# Side-chain changes in a minibinder for an HPF/RaiA family protein

The target is an HPF/RaiA family ribosome-associated protein from an Acidobacteriota bacterium.

Target sequence: MIEFQLNALTGHDPDLGRRFEREIVEAAGKAGRLGRAVCRIEAEGPDADAPDRARVVLVERDAVIEWTVALPAVPGDVARAARRALAGRRQLGERRRPTRTGLDRRRS

Starting binder sequence: MSLEEAKREFRRLRRRYEDVLREFAETGDESGVREFLSQQLDLILRLKRSDDPAIRALVPEVFEFNKDVFADYRRLRRRRRRRRRRGRGRRQ

In silico complex, binder last:
């Protein structure tokens, strides 16, 4: 179960806000997440009245996942981004330590 | 961030808890609670990034605190909505 503590998109576009929540739940369900989780959806951009991206933070007991989605988002964009972030979390969260050599950061 | 800094930041959040919820209960303005919840999740993100296992071990504690704050906020929000219905209060 995902608890959405904040969804900033609802103030801009309620249908978009609901779609974000629905697609995040869908992606988490396909990833096999059945535990309790907390989610925030923040709006970002140089113009507060016209955000150009959304930042999503999903927190479970033992994992924290953060990603962005470009706006406007067409149906399916949020679910695809969420699935990528959930898959990428194993790569990032399971590494013991990044190299000190300053190698390029992995991007998802 | 050191372990002592992490603990100090969490204690600071715990101390603000009552005041933040009281402000919401008195004014109905959700912005303070939203900011407070955001600060808790931001702390969780910083703790999770640490190489120090002792710091990462704080994550579950801040997560449980976050859930408790949200549960209290929901309870207060429901109470305010009921008062508005019975008192013929104006919508926001």

All structures and effects on binding described here are computed predictions that have not been tested by experiment.

## Pro60Arg and Phe63Pro

Both changes lie in binder helix 3, where Pro60 grazes target Arg61 and Phe63 rests against target Val38, Val59, Glu60 and Arg61. The variant underperforms the starting design in silico and cannot be placed reliably on the target. Proline at 63 removes a broad aromatic surface and may distort the helix, although the effects of the two changes cannot be separated.

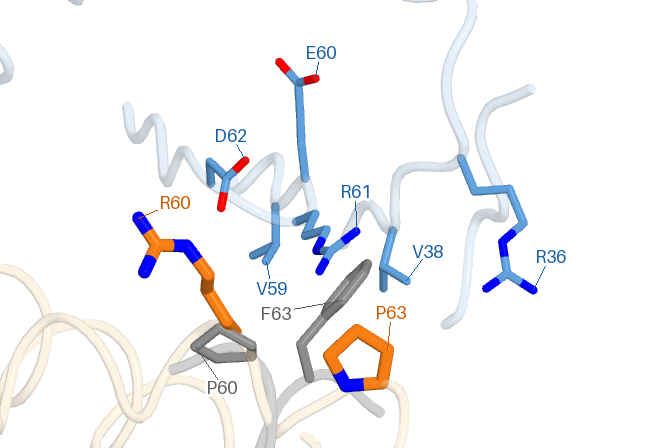
Phe63Pro and Pro60Arg are overlaid on the earlier pose near target Val38, Val59 and Arg61, with old side chains gray, new ones orange and target residues blue. Each close-up shows one of several predicted models, with close polar atoms joined by dashes; only those that persist from model to model count as bonds in the text.

## Lys67Pro

Lys67, in binder helix 3, lies against target Arg36 despite their shared positive charge. Proline here is predicted to be deleterious, and no dependable binding arrangement emerges. Any relief from repulsion is probably outweighed by damage to the helix, since proline cannot donate a backbone hydrogen bond.

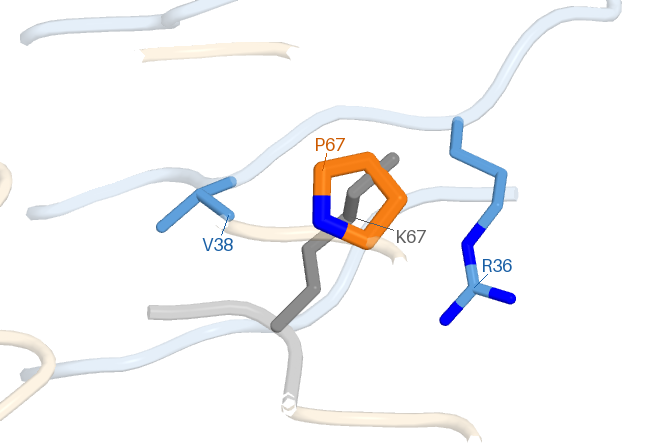
Lys67Pro is shown beside target Arg36 and Val38.

## Ser38Lys

In binder helix 2, Ser38 forms a hydrogen bond with target Arg40. The change to lysine is predicted to be neutral, so the starting design is retained. Lysine trades the hydrogen bond for a like charge near Arg40. This looks unfavorable, and the contacts do not explain why it is tolerated.

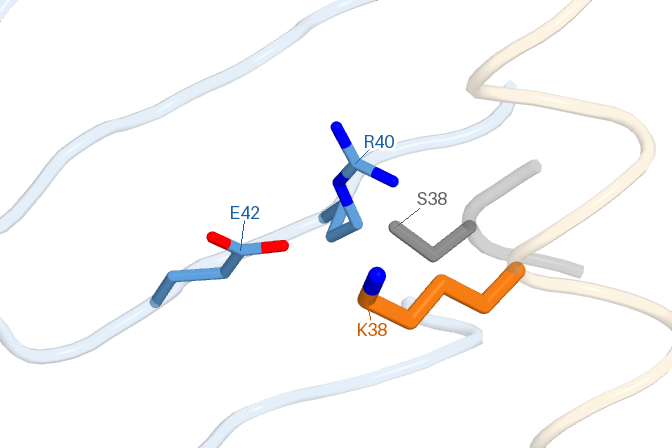
Ser38Lys is shown with target Arg40 and Glu42.

## Phe70Asn

The ring of Phe70, in binder helix 3, contacts target Glu3 and Gln5. Asparagine is disfavored by the calculation, which leaves the binder's placement uncertain. A small polar amide probably cannot replace the ring's packing surface.

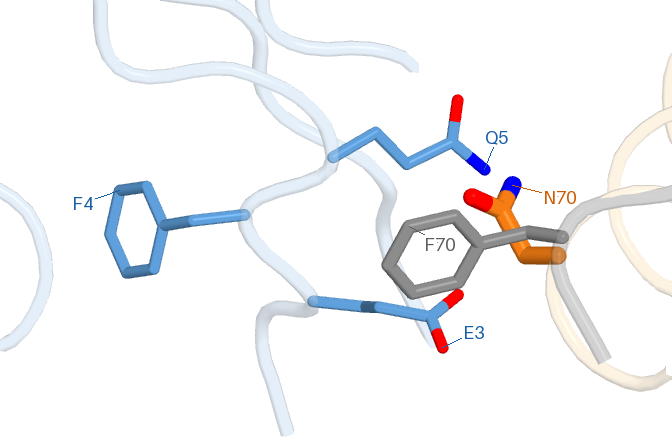
Phe70Asn is overlaid on the earlier pose beside target Glu3, Phe4 and Gln5.

## Arg49His

Arg49 reaches from binder helix 2 to form a salt bridge with target Glu66. Histidine gives a predicted loss, with no reliable model of the complex. Being shorter and mostly uncharged at neutral pH, it is unlikely to maintain the ion pair.

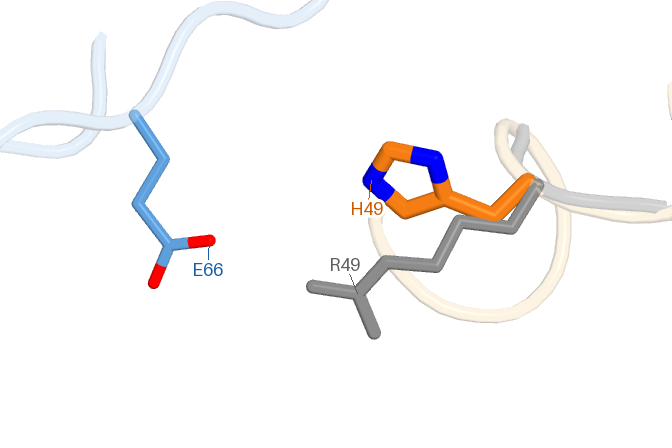
Arg49His is overlaid on the earlier pose near target Glu66.

## Lys48Ala

Lys48, in binder helix 2, donates a hydrogen bond to the backbone of target Asp62 and touches target Val64. The alanine variant is far superior by the score and becomes the best design so far.

Alanine keeps the Val64 contact and gives up the hydrogen bond. It favors helices, and it may avoid the cost of confining a long, charged side chain beside a nonpolar one. A modeled hydrogen bond is therefore not always worth preserving.

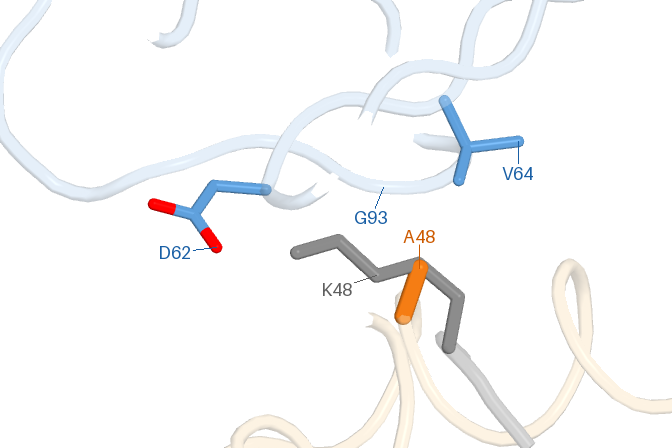
Lys48Ala is shown with target Asp62, Val64 and Gly93.

## Leu41Phe

In the design carrying Ala48, Leu41 of helix 2 sits against target Val38 and Arg40. Phenylalanine produces a large predicted loss, and leucine stays. The resulting complex is too uncertain for contacts to be assigned. The larger ring may be hard to accommodate as this particular design sits on the target.

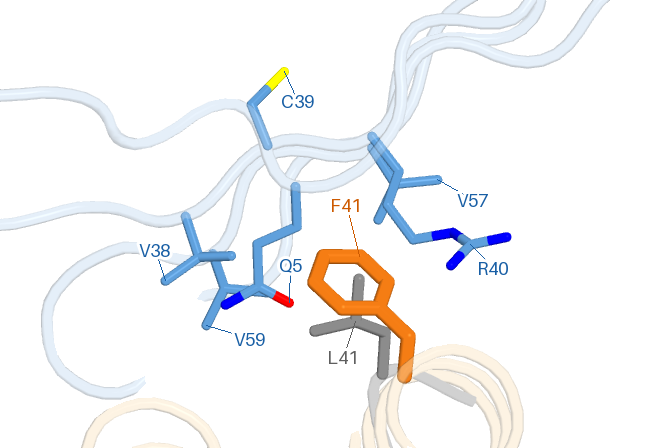
Leu41Phe is shown among target Val38, Arg40, Val57 and Val59.

## Asp51Tyr and Phe70Gln

Binder Asp51 lies in a loop without a persistent target contact, whereas Phe70 meets target Glu3 and Gln5. Changing both is strongly disfavored by the calculation, and the binder finds no convincing placement. Loss of the ring is a plausible cause, given Phe70Asn, but the loop change may contribute.

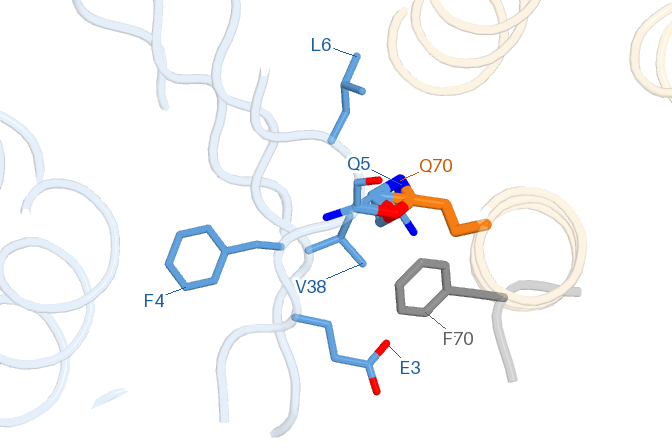
Phe70Gln is shown near target Glu3, Gln5 and Val38.

## Glu64Asp and Lys67Met

In helix 3 of the best design so far, Glu64 only brushes target Arg61, while Lys67 lies against target Val38 and the like-charged Arg36. The double variant outperforms that design in silico, and both changes are carried forward with Ala48.

Asp64 rests against Arg61 and forms a salt bridge with it, and Met67 keeps the Arg36 and Val38 contacts without a positive charge. The binder also shifts, separating its Arg34 from target Leu6 and its Phe63 from target Val38. Both changes plausibly suit this arginine-rich patch, but neither can be credited alone.

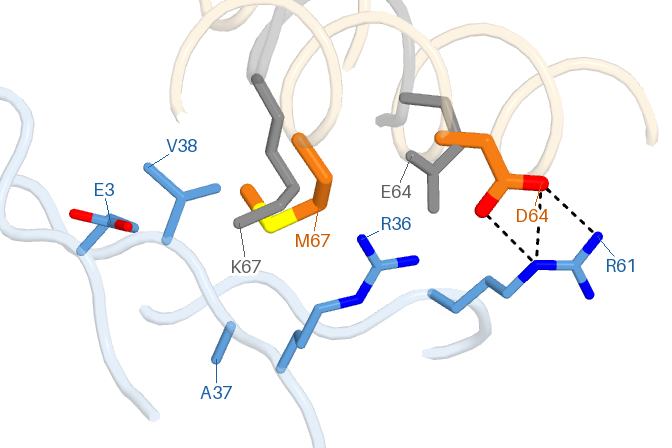
Lys67Met and Glu64Asp are shown with target Arg36, Val38 and Arg61.

## Phe63Leu

Binder Phe63 now touches target Arg36, Ala37, Val59, Glu60 and Arg61. Leucine is predicted to be strongly deleterious. It reaches Val38 but loses Arg36 and Ala37, and binder Asp64 no longer packs against Arg61. Hydrophobicity alone seems insufficient here, and the breadth of the flat ring probably matters.

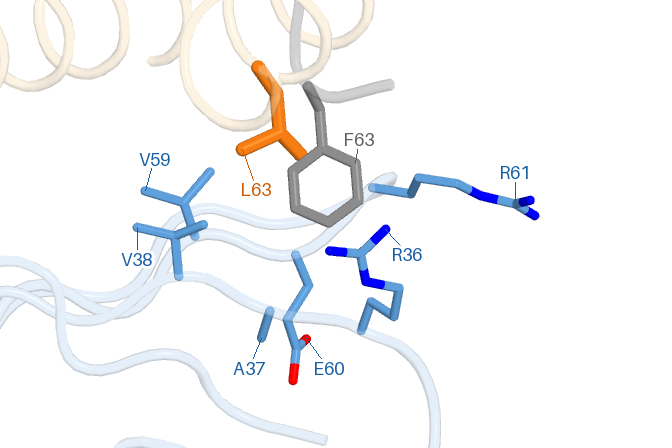
Phe63Leu is shown among target Arg36, Ala37, Val38, Val59, Glu60 and Arg61.

## Arg74Glu

Arg74, in binder helix 3, makes a salt bridge with target Glu3. Reversing its charge leaves the design about level by the score, and arginine is kept. The glutamate has no lasting target contact, which suggests that this salt bridge contributes little in this design.

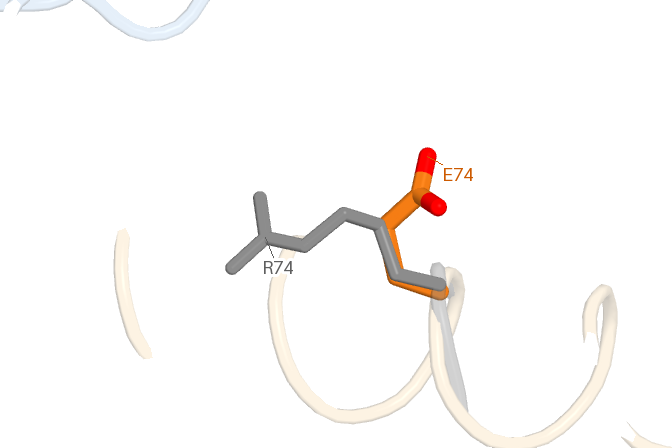
Arg74Glu is shown with the old binder overlaid on the new pose and no target residue close enough to draw.

## Leu41Phe alongside Asp64 and Met67

Binder Leu41 still contacts target Val38 and Arg40, but its replacement by phenylalanine is now made in the design carrying Ala48, Asp64 and Met67. The result is a predicted gain, and this variant becomes the best design so far.

The ring keeps leucine's partners and extends to target Gln5, Cys39, Val57 and Val59. Elsewhere, binder Arg74 gains packing against target Glu3, while binder Ala48 leaves target Val64. The same change was strongly disfavored before Glu64Asp and Lys67Met, so the shift accompanying that pair may have made room for the ring. The value of a side chain can depend on the rest of the interface.

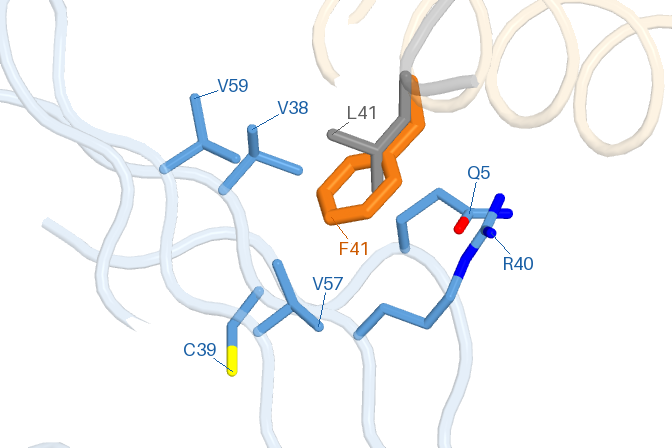
Leu41Phe is shown with target Gln5, Val38, Cys39, Arg40, Val57 and Val59.

## Arg56Gln and Phe63Leu

In binder helix 3, Arg56 skims target Gly93, and Phe63 spans target Arg36 to Val38 and Val59 to Arg61. This variant is far inferior by the score.

Gln56 meets target Leu92, while Leu63 again loses Arg36 and Ala37. Binder Phe41 parts from target Gln5 and Cys39, and binder Asp64 loses its packing against Arg61. New contacts from binder Ala48, Asn66 and Met67 evidently do not compensate. Phe63Leu is the likelier cause, given its earlier effect alone.

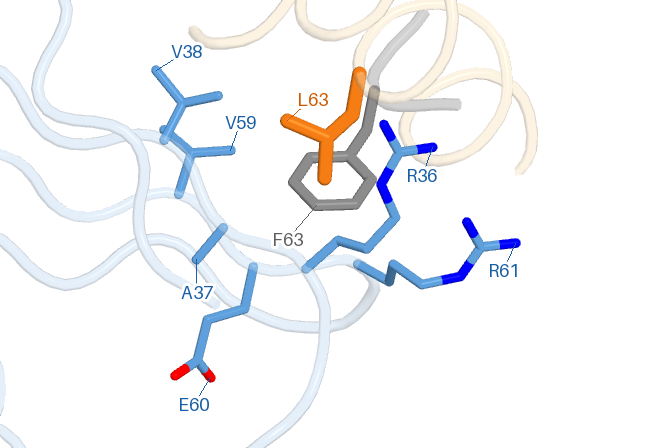
Phe63Leu is shown beside target Arg36 to Val38 and Val59 to Arg61.

## Asp42Met and Arg74Phe

Asp42 in binder helix 2 forms a salt bridge with target Arg40, and binder Arg74 both lies against and pairs with target Glu3. A large predicted loss follows their replacement.

Met42 holds no steady contact, and Phe74 scarcely reaches Glu3. Binder Phe41 loses target Cys39, although binder Leu37 and Ala48 gain contacts. Because Arg74Glu was neutral in an earlier design, suspicion falls on the lost Asp42 bridge, but no variant isolates it.

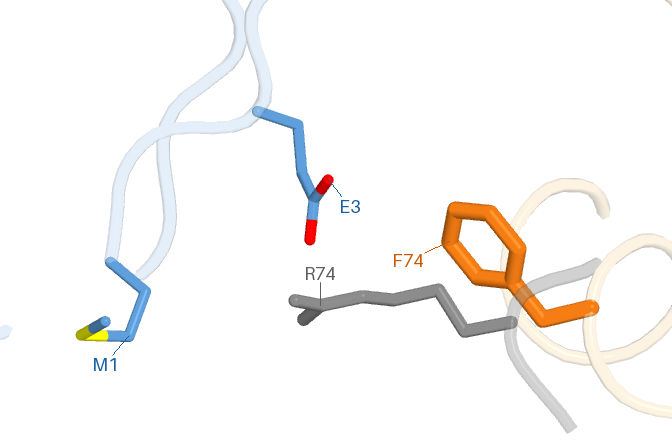
Arg74Phe is shown with target Met1 and Glu3.

## Pro60Phe

Pro60, in binder helix 3, now rests against target Arg61. The phenylalanine variant underperforms by a wide margin in silico. Its ring touches target Arg61 and Asp62, but binder Phe41, Ile44 and Asp64 lose their packing against target Cys39, Val59 and Arg61, respectively. The added bulk may push the binder out of its fit elsewhere.

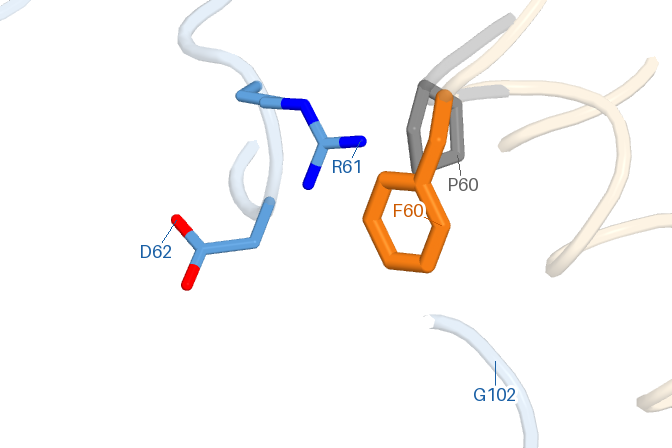
Pro60Phe is shown near target Arg61, Asp62 and Gly102, with the old binder overlaid on the new pose.

## Ser38Glu and Phe70Val

Binder Ser38 hydrogen-bonds to target Arg40 through both backbone and side chain, and binder Phe70 covers target Glu3, Gln5 and Val38. The calculation disfavors this pair of changes, and neither is kept.

Glu38 makes only glancing contact with Gln5 and Arg40. Val70 retains just Glu3, against which binder Arg74 no longer packs. Reduced coverage at position 70 would fit the earlier replacements there, although the lost hydrogen bonds may also matter.

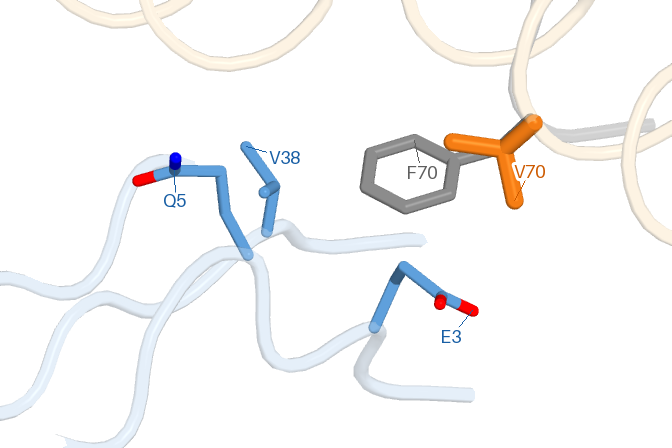
Phe70Val is shown with target Glu3, Gln5 and Val38.

## The design with Leu41Phe, Lys48Ala, Glu64Asp and Lys67Met

The best design overall carries these four changes. It is far superior to the starting design by the score, and its interface is modeled with confidence.

Final binder sequence: MSLEEAKREFRRLRRRYEDVLREFAETGDESGVREFLSQQFDLILRLARSDDPAIRALVPEVFDFNMDVFADYRRLRRRRRRRRRRGRGRRQ

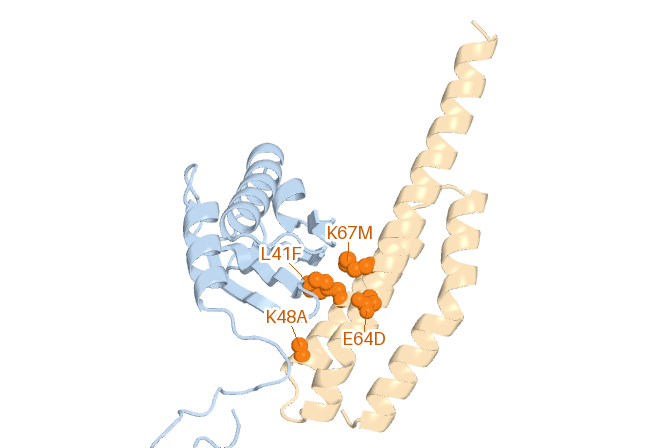
The final complex is shown with the target pale blue, the binder pale orange and side chains that differ from the start as orange spheres.

## What the target wants from a binder

The predictions favor two helices presenting nonpolar side chains to the target strands around Val38, Val57, Val59 and Val64. Phenylalanines at binder positions 41, 63 and 70 provide broad coverage, supported by Ile44 and Leu45, although Phe41 is favored only once Asp64 and Met67 are present. Compact residues are preferred at binder positions 48 and 60, namely alanine and the existing proline.

Around this core, the favored design pairs binder Asp42 with target Arg40, binder Asp64 with target Arg61 and binder Arg49 with target Glu66, and sets uncharged Met67 beside target Arg36. Binder positions 38 and 74 appear more tolerant when changed singly.

The predictions argue against new prolines in binder helix 3, smaller or polar replacements for Phe63 and Phe70, bulk at position 60 and histidine in place of Arg49.